# An antibody Fv against an SMI1/KNR4 family protein

An arginine set among the acidic residues of a helix was the most distinctive feature of the site studied here. The target was an SMI1/KNR4 family protein from Gemmata obscuriglobus, possibly a single domain of it, and the binder was an antibody Fv. All structures and binding effects were computed, and none was measured.

Target sequence: MAVQVSCPFGHRRAQGVQSLEEVETWLGRPLPEPYRSFLAGTAVSFLAANGRTLVYGRTAVMERNDTHESRAYCPGHLMIGDNSGGVALVLSLADGQVHSVGMGAMTPDCFEPVAQSFAAWQAAGFLCAE

Starting Fv: VH: EVQLQESGAELMKPGASVKISCKATGYTYTDIFLEWIKQRPGHSLEWIGEIYLLLSYGYYNEKVKGKVTFTADASSNTAYMQLSSLTSEDSAVYYCARPLRKNSYWGQGTTLTVSS VL: DIELTQSPATLSVTPGDSVSLSCRASQSIANRVHWYQQKSHESPRLLIKYVSESLSGIPSRFSGSGSGTDFTLSINSVETEDFGVYFCQQGFQFSPTFGGGTKLDIK

Predicted starting complex, target first:
């Protein structure tokens, strides 16, 4: 069980938290491991220990990707976090690599490598693009 | 039903600071993002930025860094926008909103007037 | 920044007329164009997102079209409730920008 930040609505907020099945239905395919298991344990977004990366929970991952239309501009990739300064972290659904991309010019042509896998990105403390 | 209630109109002098609030009600989930939009008469609408309320995590238009600070009180679901070093160019209506949802949600606007 | 130029600045029409409002971007913005209506003393209201996706409850007389740099909001038969200002917005950049608006006015 994760220790949660106090919710302003108390226990009612858990009713609005999206299930993993809802994320996969929204995505139209299964999430790759180990990201799927990570999301299974991550209901709400959190700020990484580096103080810069917002790592998306289940609800935010759908909202952020829909808001930025990342699935249309970066097919086969999913926004999984951002640095609040216009840089997104995207996960390749095919090979699990993590890249960064400017949120104003989202296209695979502008990807910069960040980690070879979600597990490596997590182990490195959810690094932002440099 | 989601509702966004903003604080009342402000009359300020140049050089002062002001804090505008936006209280969100009717949300059924914890991941709340709210946007701030400026509307000056005779000028384009301007996106100021966005805040993730739970963590006070702000997304800023580059043009307003140093001018604007976002904060939030997650226990009351209230977002705040502070504007510093006010000038007449800050006179505008300021909206909090979620404009790209299936039912776009807008506050009623806060009119800020900055005059000598 | 991507600039959006709306024309005309004001469009005076009689109810029943069909009109087209232009939004031109300084560079290609794909389909990331949204249209808002703002009536006097009201907050803006989203009408159409992603060029042509009407929101629920928006009258069918409103439609959007375009691609790349040139976008159009069409009102098939203007009704008295349609008078107000219409804004286009690009969502292609991190910091979205708005056009200057077209005021739809009664002739």
């Amino acid at each position: 069980m994760a220790v949660q930040v106090s919710c302003p609505f108390g226990h009612r907020r858990a009713q609005g938290v999206q299930s993993l099945e809802e994320v996969e239905t929204w995505l139209g395919r299964p999430l790759p491991e180990p990201y799927r298991s990570f999301l299974a344990g991550t209901a709400v977004s959190f700020l990484a220990a580096n103080g810069r990366t917002l790592v998306y929970g289940r609800t935010a991952v759908m909202e952020r990707n829909d808001t930025h239309e990342s699935r249309a501009y970066c097919p086969g990739h999913l926004m999984i976090g951002d640095n609040s300064g216009g840089v997104a972290l995207v996960l390749s659904l095919a090979d699990g690599q993590v890249h960064s991309v400017g949120m104003g010019a989202m296209t695979p042509d502008c990807f910069e490598p960040v980690a070879q896998s979600f597990a490596a990105w997590q182990a490195a403390g959810f690094l932002c693009a440099e | 039903e989601v509702q966004l209630q903003e604080s009342g109109a402000e009359l300020m002098k140049p050089g002062a600071s002001v804090k505008i609030s936006c209280k969100a009600t009717g949300y059924t989930y914890t991941d709340i993002f709210l946007e701030w939009i400026k509307q000056r008469p005779g000028h384009s609408l301007e996106w100021i930025g966005e805040i993730y309320l739970l963590l006070s995590y702000g997304y800023y238009n580059e043009k307003v860094k140093g001018k604007v600070t976002f904060t939030a009180d997650a226990s009351s679901n209230t977002a705040y926008m502070q504007l510093s070093s006010l000038t007449s160019e800050d006179s505008a209506v300021y909206y909090c909103a979620r404009p790209l949802r299936k039912n776009s949600y807008w506050g009623q606007g806060t009119t800020l007037t900055v005059s000598s | 920044d991507i600039e959006l130029t709306q024309s005309p600045a004001t469009l005076s029409v009689t109810p029943g007329d069909s009109v087209s409002l232009s939004c031109r971007a300084s560079q290609s913005i794909a389909n990331r164009v949204h249209w808002y209506q703002q009536k006097s003393h009201e907050s803006p209201r989203l009408l159409i997102k992603y060029v042509s996706e009407s929101l629920s409850g928006i009258p069918s007389r409103f439609s959007g079209s375009g691609s790349g740099t040139d976008f159009t909001l069409s009102i098939n038969s203007v009704e008295t409730e349609d008078f107000g200002v219409y804004f286009c917005q690009q969502g292609f950049q991190f910091s979205p920008t708005f056009g200057g608006g077209t005021k739809l006015d009664i002739k």

Numbering runs sequentially along each chain. Binder residues are marked heavy or light, and all others belong to the target. In each round, a script mutated the best design so far, called the parent, and the variant was compared with it.

## The heavy-chain loops and the Thr59–Arg64 helix

Round 1 combined heavy Y57R/R98K with light F94Y and gave a predicted gain. In CDR-H2, heavy Tyr57 had rested against Leu47, Leu54 and Ser84 and hydrogen-bonded to the backbone of Arg52 and Ser84; the arginine retained Leu47 and a bond to Ser84. Heavy Lys98 in CDR-H3 preserved the salt bridge to Glu63, although it lay near the like-charged Arg64. Light Tyr94 in CDR-L3 added His68 to the existing contacts with Gly86 and Met103. No single mutation could be credited, and all three entered the parent.

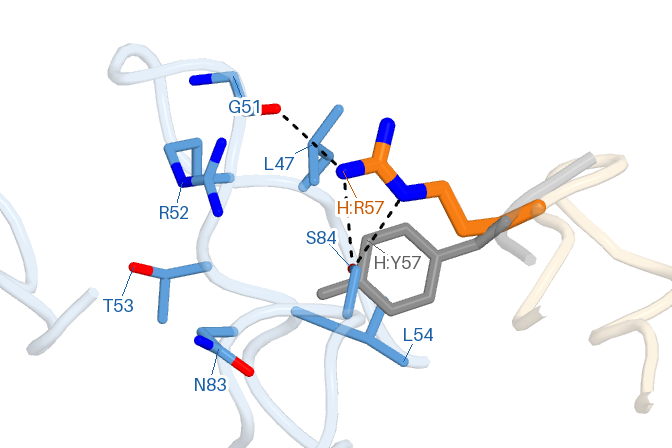
Heavy Y57R near Leu47, Arg52, Leu54 and Ser84, with the old side chain gray, the new one orange and target residues blue. Here and below, any dashes link polar atoms that lie close in one sampled model; only those that persist from model to model count as bonds in the text.

Round 2, heavy I32E, left predicted binding essentially unchanged. This CDR-H1 isoleucine had leaned on Thr59, which the glutamate only grazed, while light Ala30 and light Arg32 picked up contacts with Tyr73 and His68. The isoleucine's contact seemed dispensable, but the parent was kept.

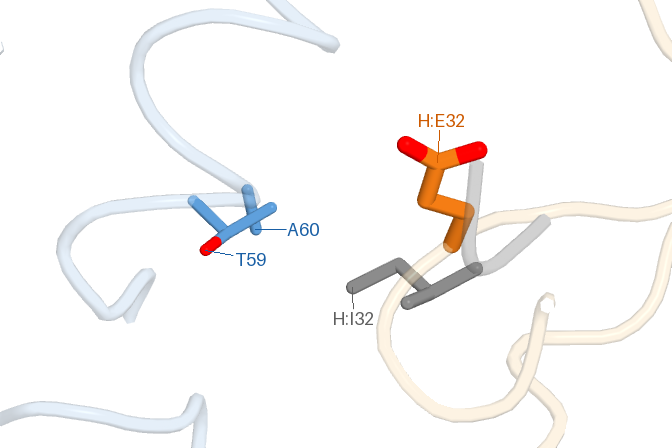
Heavy I32E beside Thr59 and Ala60.

With heavy Y52W in round 3, predicted binding was weaker. Tryptophan still lay against Ser45 and Leu54 but lacked the tyrosine's hydrogen bond to Ser45. Despite some new contacts elsewhere, neighbouring heavy Leu54 and heavy Leu55 lost Val44 and Phe46, suggesting that the larger ring fitted CDR-H2 poorly here.

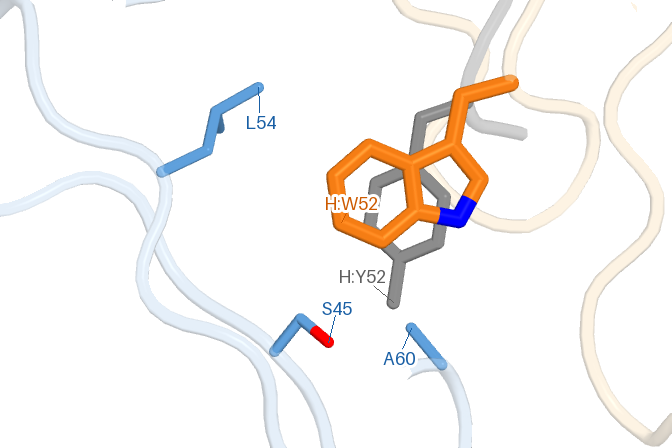
Heavy Y52W with Ser45, Leu54 and Ala60.

Round 4 introduced heavy T30L/F33R/Y59T, a combination expected to hurt binding. Heavy Leu30 gained contact with Arg13 and Thr59. Heavy Arg33, replacing a ring that had covered Glu63 and Arg64, formed a salt bridge with Asp82 but brought positive charge close to Arg64, whose salt bridge with heavy Glu50 disappeared. The short heavy Thr59 also lost the tyrosine's hydrogen bond to Asp82. Either disruption could have outweighed the new contacts.

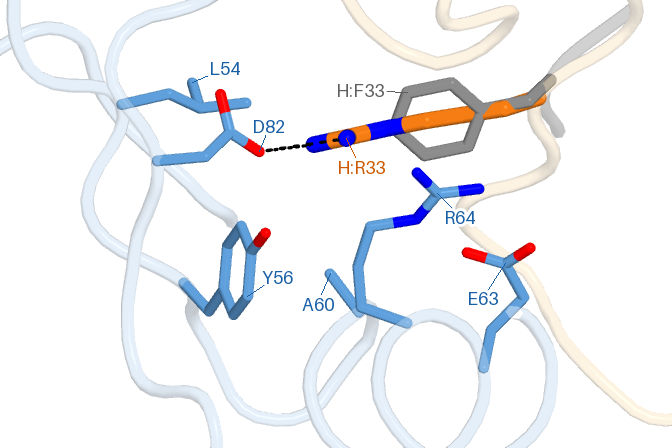
Heavy F33R among Glu63, Arg64 and Asp82.

Heavy Y29F/Y59E produced a predicted loss in round 5. Heavy Phe29 gave up the tyrosine's contact with Gly16 and merely brushed Glu63. Heavy Glu59 still reached Ser84 but no longer engaged Asp82. A carboxylate is a poor substitute for a hydroxyl donating a hydrogen bond to aspartate, which may explain part of the loss.

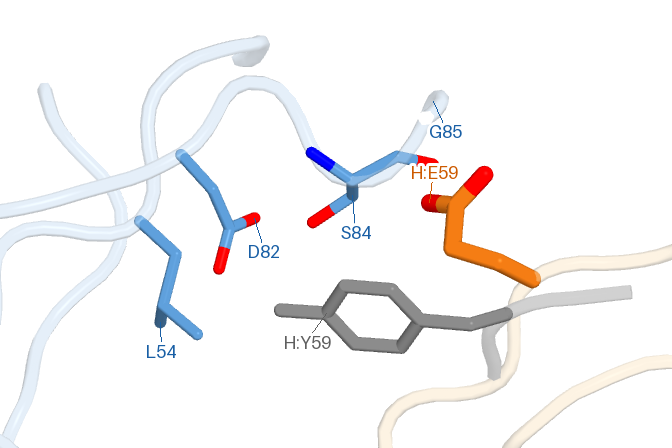
Heavy Y59E near Asp82, Ser84 and Gly85.

Round 6 tested heavy T28S/F33W and yielded a large predicted gain. Heavy position 28 had little contact with the target in either form. Heavy Trp33 kept the phenylalanine's contacts with Glu63 and Arg64 and extended to Leu54 and Ala60, while heavy Thr30 and heavy Asp31 gained hydrogen bonds to the Gly16 backbone and to Thr59. The broad indole, able to span helix and adjoining loop, was the likelier cause, although it was not tested alone. Both mutations were carried forward.

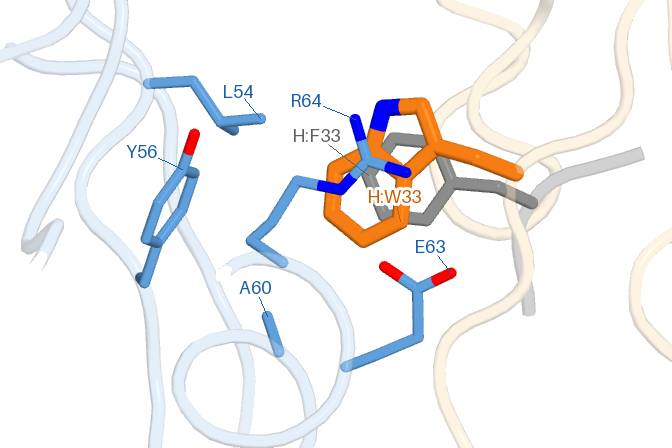
Heavy F33W against Leu54, Ala60, Glu63 and Arg64.

After heavy D31G/W33Y/R101K in round 7, predicted binding was far weaker. In the parent, heavy Asp31 had hydrogen-bonded to Thr59 and the Ala60 backbone, heavy Trp33 had spanned helix and loop, and heavy Arg101 had only skimmed Glu63 and Thr67. The variant could not be placed reliably on the target, so it was only an inference that the CDR-H1 changes mattered most.

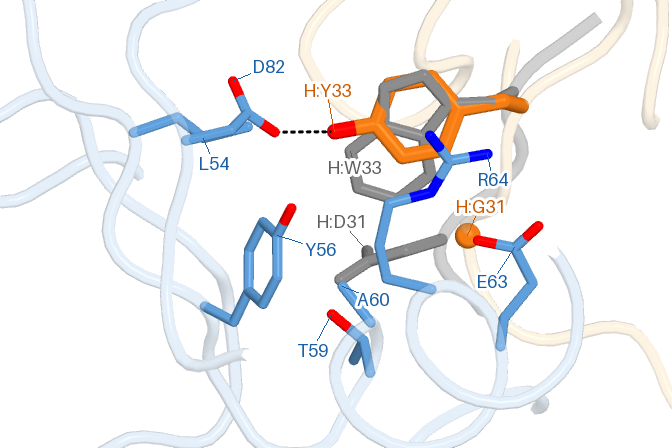
Heavy D31G/W33Y with Leu54, Thr59, Ala60, Glu63 and Arg64.

## Aromatic residues around Ser45 and Leu54

Round 8 paired heavy Y52F with light Y94F, and the result was a predicted loss. Each mutation removed a hydroxyl and preserved the ring's contacts, but heavy Phe52 could not hydrogen-bond to Ser45. The pose shifted: heavy Asp31 exchanged its bonds to Thr59 and Ala60 for bonds to Ser45, and heavy Thr30 released Gly16. The hydroxyl of heavy Tyr52 may therefore have helped to position the Fv.

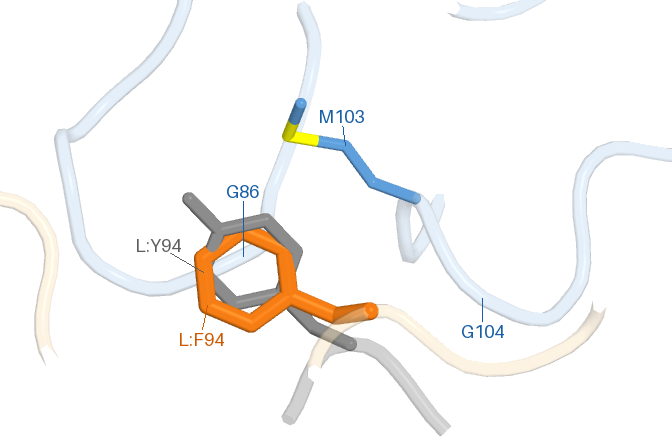
Light Y94F beside Gly86, Met103 and Gly104.

Heavy Y29S/W33F, in round 9, was expected to hurt binding. By then heavy Tyr29 lay along Met62 and Glu63 and hydrogen-bonded to Asp66, none of which the short serine reproduced. Heavy Phe33 retained Leu54, Glu63 and Arg64 but lost Ala60, and the CDR-H1 hydrogen bonds to Gly16 and Thr59 disappeared. Both smaller side chains probably left the helix less well covered.

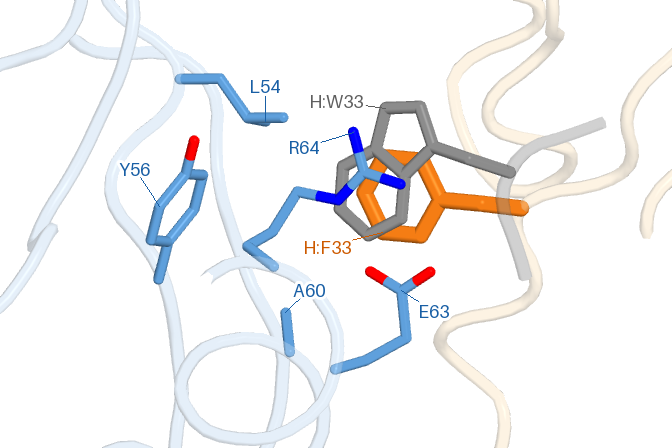
Heavy W33F with Leu54, Ala60, Glu63 and Arg64.

A large predicted loss followed heavy Y52L/R57Y in round 10. Heavy Leu52 touched Leu54 but lost Ser45 altogether, and heavy Trp33 slipped off Ala60. The restored heavy Tyr57 recovered its contacts around Arg52, Leu54 and Ser84, so suspicion fell mainly on the leucine, which offered neither ring nor hydroxyl. The reversion may also have contributed.

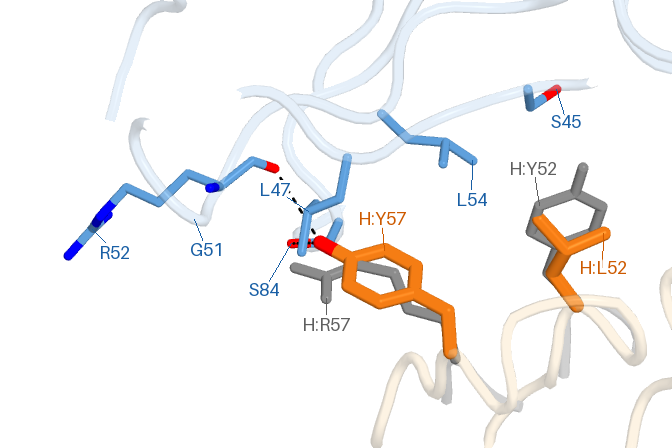
Heavy Y52L/R57Y near Ser45, Leu47, Arg52, Leu54 and Ser84.

## The Met103–Ala105 loop and the heavy-chain contacts

Round 11 made the single mutation light Q93Y, and predicted binding weakened. The glutamine had only grazed Gly104, and the tyrosine found no lasting partner. On either side, light Phe92 lost its backbone hydrogen bond to Ala105 and light Tyr94 lost Met103, suggesting that the ring disturbed how CDR-L3 met this loop.

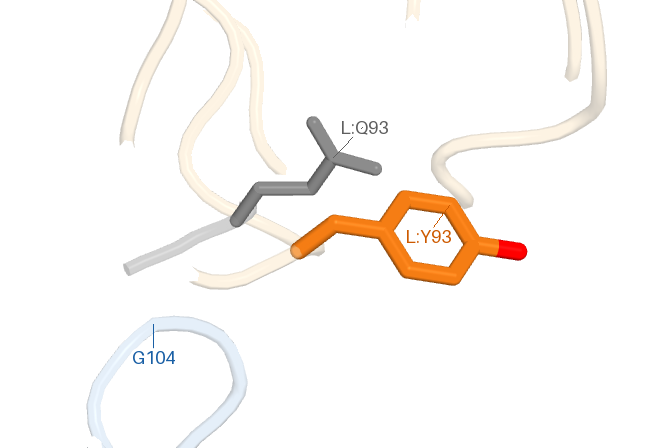
Light Q93Y beside Gly104.

For heavy T30R/W33Q/R57Q in round 12, the predicted loss was large. The mutations replaced residues that had hydrogen-bonded to the Gly16 backbone, covered the helix, and engaged Leu47 and Ser84, respectively. No dependable pose emerged, so the removal of the indole was a plausible but unproven cause.

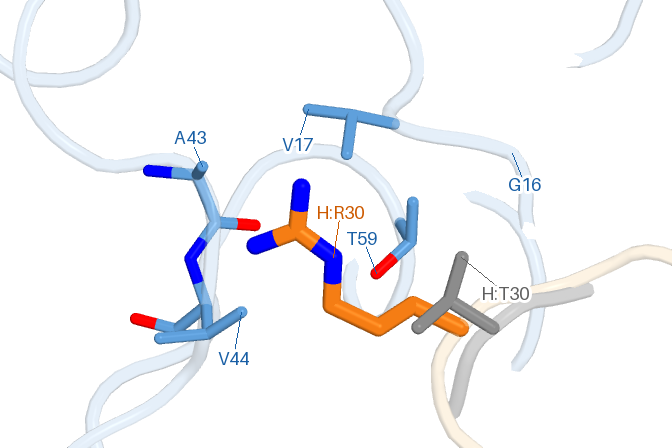
Heavy T30R near Gly16, Val17, Val44 and Thr59, with the variant laid onto the parent's pose.

Light G91I, in round 13, was expected to help binding. Like the glycine, the isoleucine made only glancing contact with Gly104 and Ala105, while light Arg32 moved its hydrogen bond from the backbone of Met106 to that of Ala105. These contacts did not explain the gain, although a branched residue might have stiffened CDR-L3. The variant became the parent.

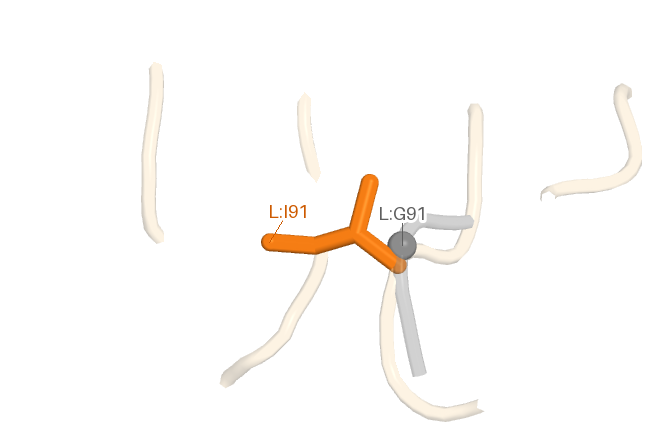
Light G91I, with no target residue near enough to be drawn.

Round 14 joined heavy L55G to light Y94A, and predicted binding was much weaker. Heavy Leu55 had sat loosely beside Ser45, Leu47 and Leu54, whereas light Tyr94 had rested on Gly86 and Met103. The variant's placement was too uncertain to interpret. Loss of the ring, a more flexible CDR-H2, or both could have been responsible.

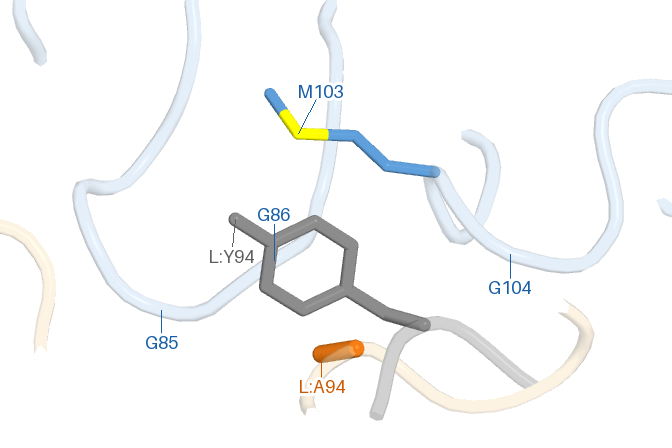
Light Y94A with Gly85, Gly86, Met103 and Gly104.

## The charged face of the helix

Heavy E50H alone caused a large predicted loss in round 15. The CDR-H2 glutamate had formed a salt bridge with Arg64; the histidine instead hydrogen-bonded to the Ser84 backbone. Heavy Trp33 also lost Leu54, and heavy Tyr59 lost Asp82. A largely neutral histidine cannot balance the arginine's charge, and this pairing appeared to support the surrounding contacts as well.

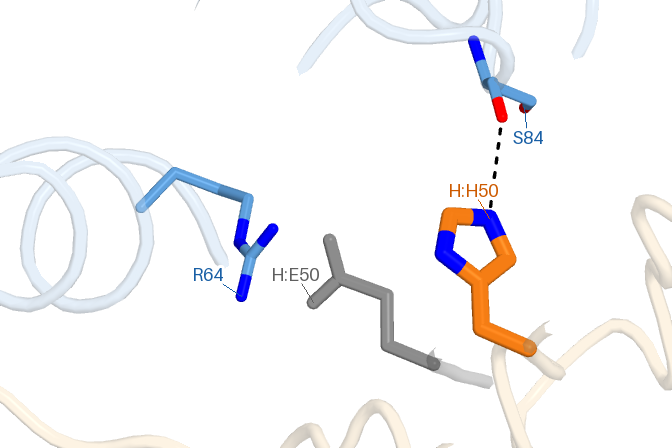
Heavy E50H with Arg64 and Ser84.

Round 16 applied heavy S28T/W33F/R101L, which was expected to hurt binding severely. Heavy Thr28 just reached Gly16, and heavy Leu101 settled against Asp66 and Glu69, acidic residues poorly matched to a nonpolar side chain. Heavy Phe33 kept Glu63 and Arg64 but lost Leu54 and Ala60, and light Arg32 shifted from Ala105 to Gly104. The smaller ring was again a likely contributor, though not an isolated one.

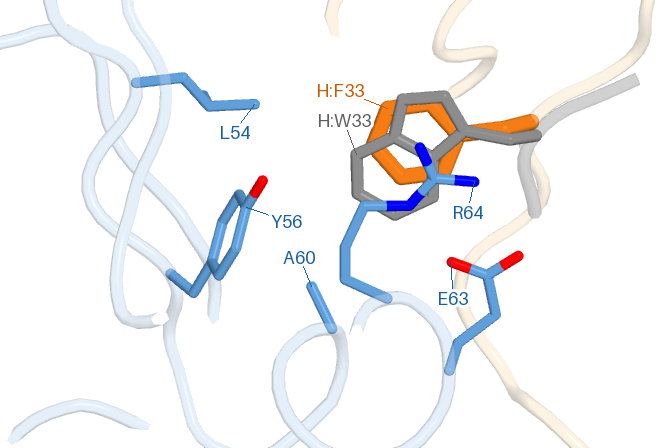
Heavy W33F among Leu54, Ala60, Glu63 and Arg64.

## What the target wants from a binder

The best design came from round 13 and carried heavy T28S/F33W/Y57R/R98K and light G91I/F94Y. Its interface was modelled with confidence, and its predicted binding was far stronger than that of the starting Fv.

Final Fv: VH: EVQLQESGAELMKPGASVKISCKATGYSYTDIWLEWIKQRPGHSLEWIGEIYLLLSRGYYNEKVKGKVTFTADASSNTAYMQLSSLTSEDSAVYYCAKPLRKNSYWGQGTTLTVSS VL: DIELTQSPATLSVTPGDSVSLSCRASQSIANRVHWYQQKSHESPRLLIKYVSESLSGIPSRFSGSGSGTDFTLSINSVETEDFGVYFCQQIFQYSPTFGGGTKLDIK

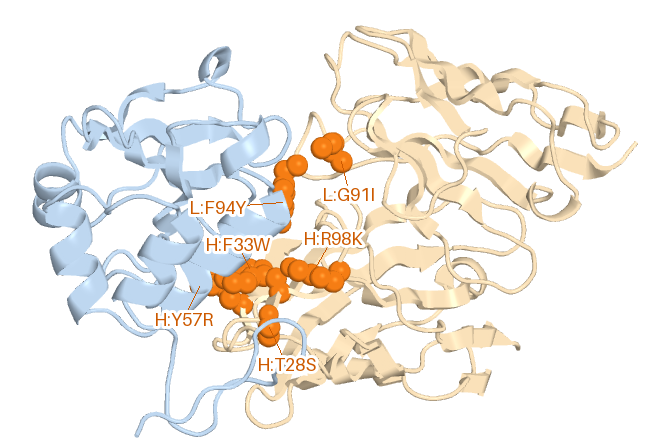
The final complex, with the target pale blue, the binder pale orange and side chains that differ from the start shown as orange spheres.

The predictions favored an interface centred on Arg64, with glutamate at heavy 50 to pair with its charge and tryptophan at heavy 33 to cover it together with Leu54, Ala60 and Glu63. Around this centre they favored tyrosines at heavy 29, 52 and 59, whose hydroxyls reached Asp66, Ser45 and Asp82. Aspartate at heavy 31 bonded to Thr59, arginine at heavy 57 to Ser84, and lysine at heavy 98 paired with Glu63. On the light chain, the preferred arrangement had isoleucine at 91, an aromatic ring at 94 against Gly86 and Met103, and hydrogen bonds from Arg32 and Phe92 to the Ala105 backbone.

Single mutations argued against histidine at heavy 50, tryptophan at heavy 52 and tyrosine at light 93. Less directly, because several mutations came together, the predictions disfavored a smaller or positively charged residue at heavy 33 and the removal of the heavy-chain tyrosine hydroxyls that met the target's polar side chains.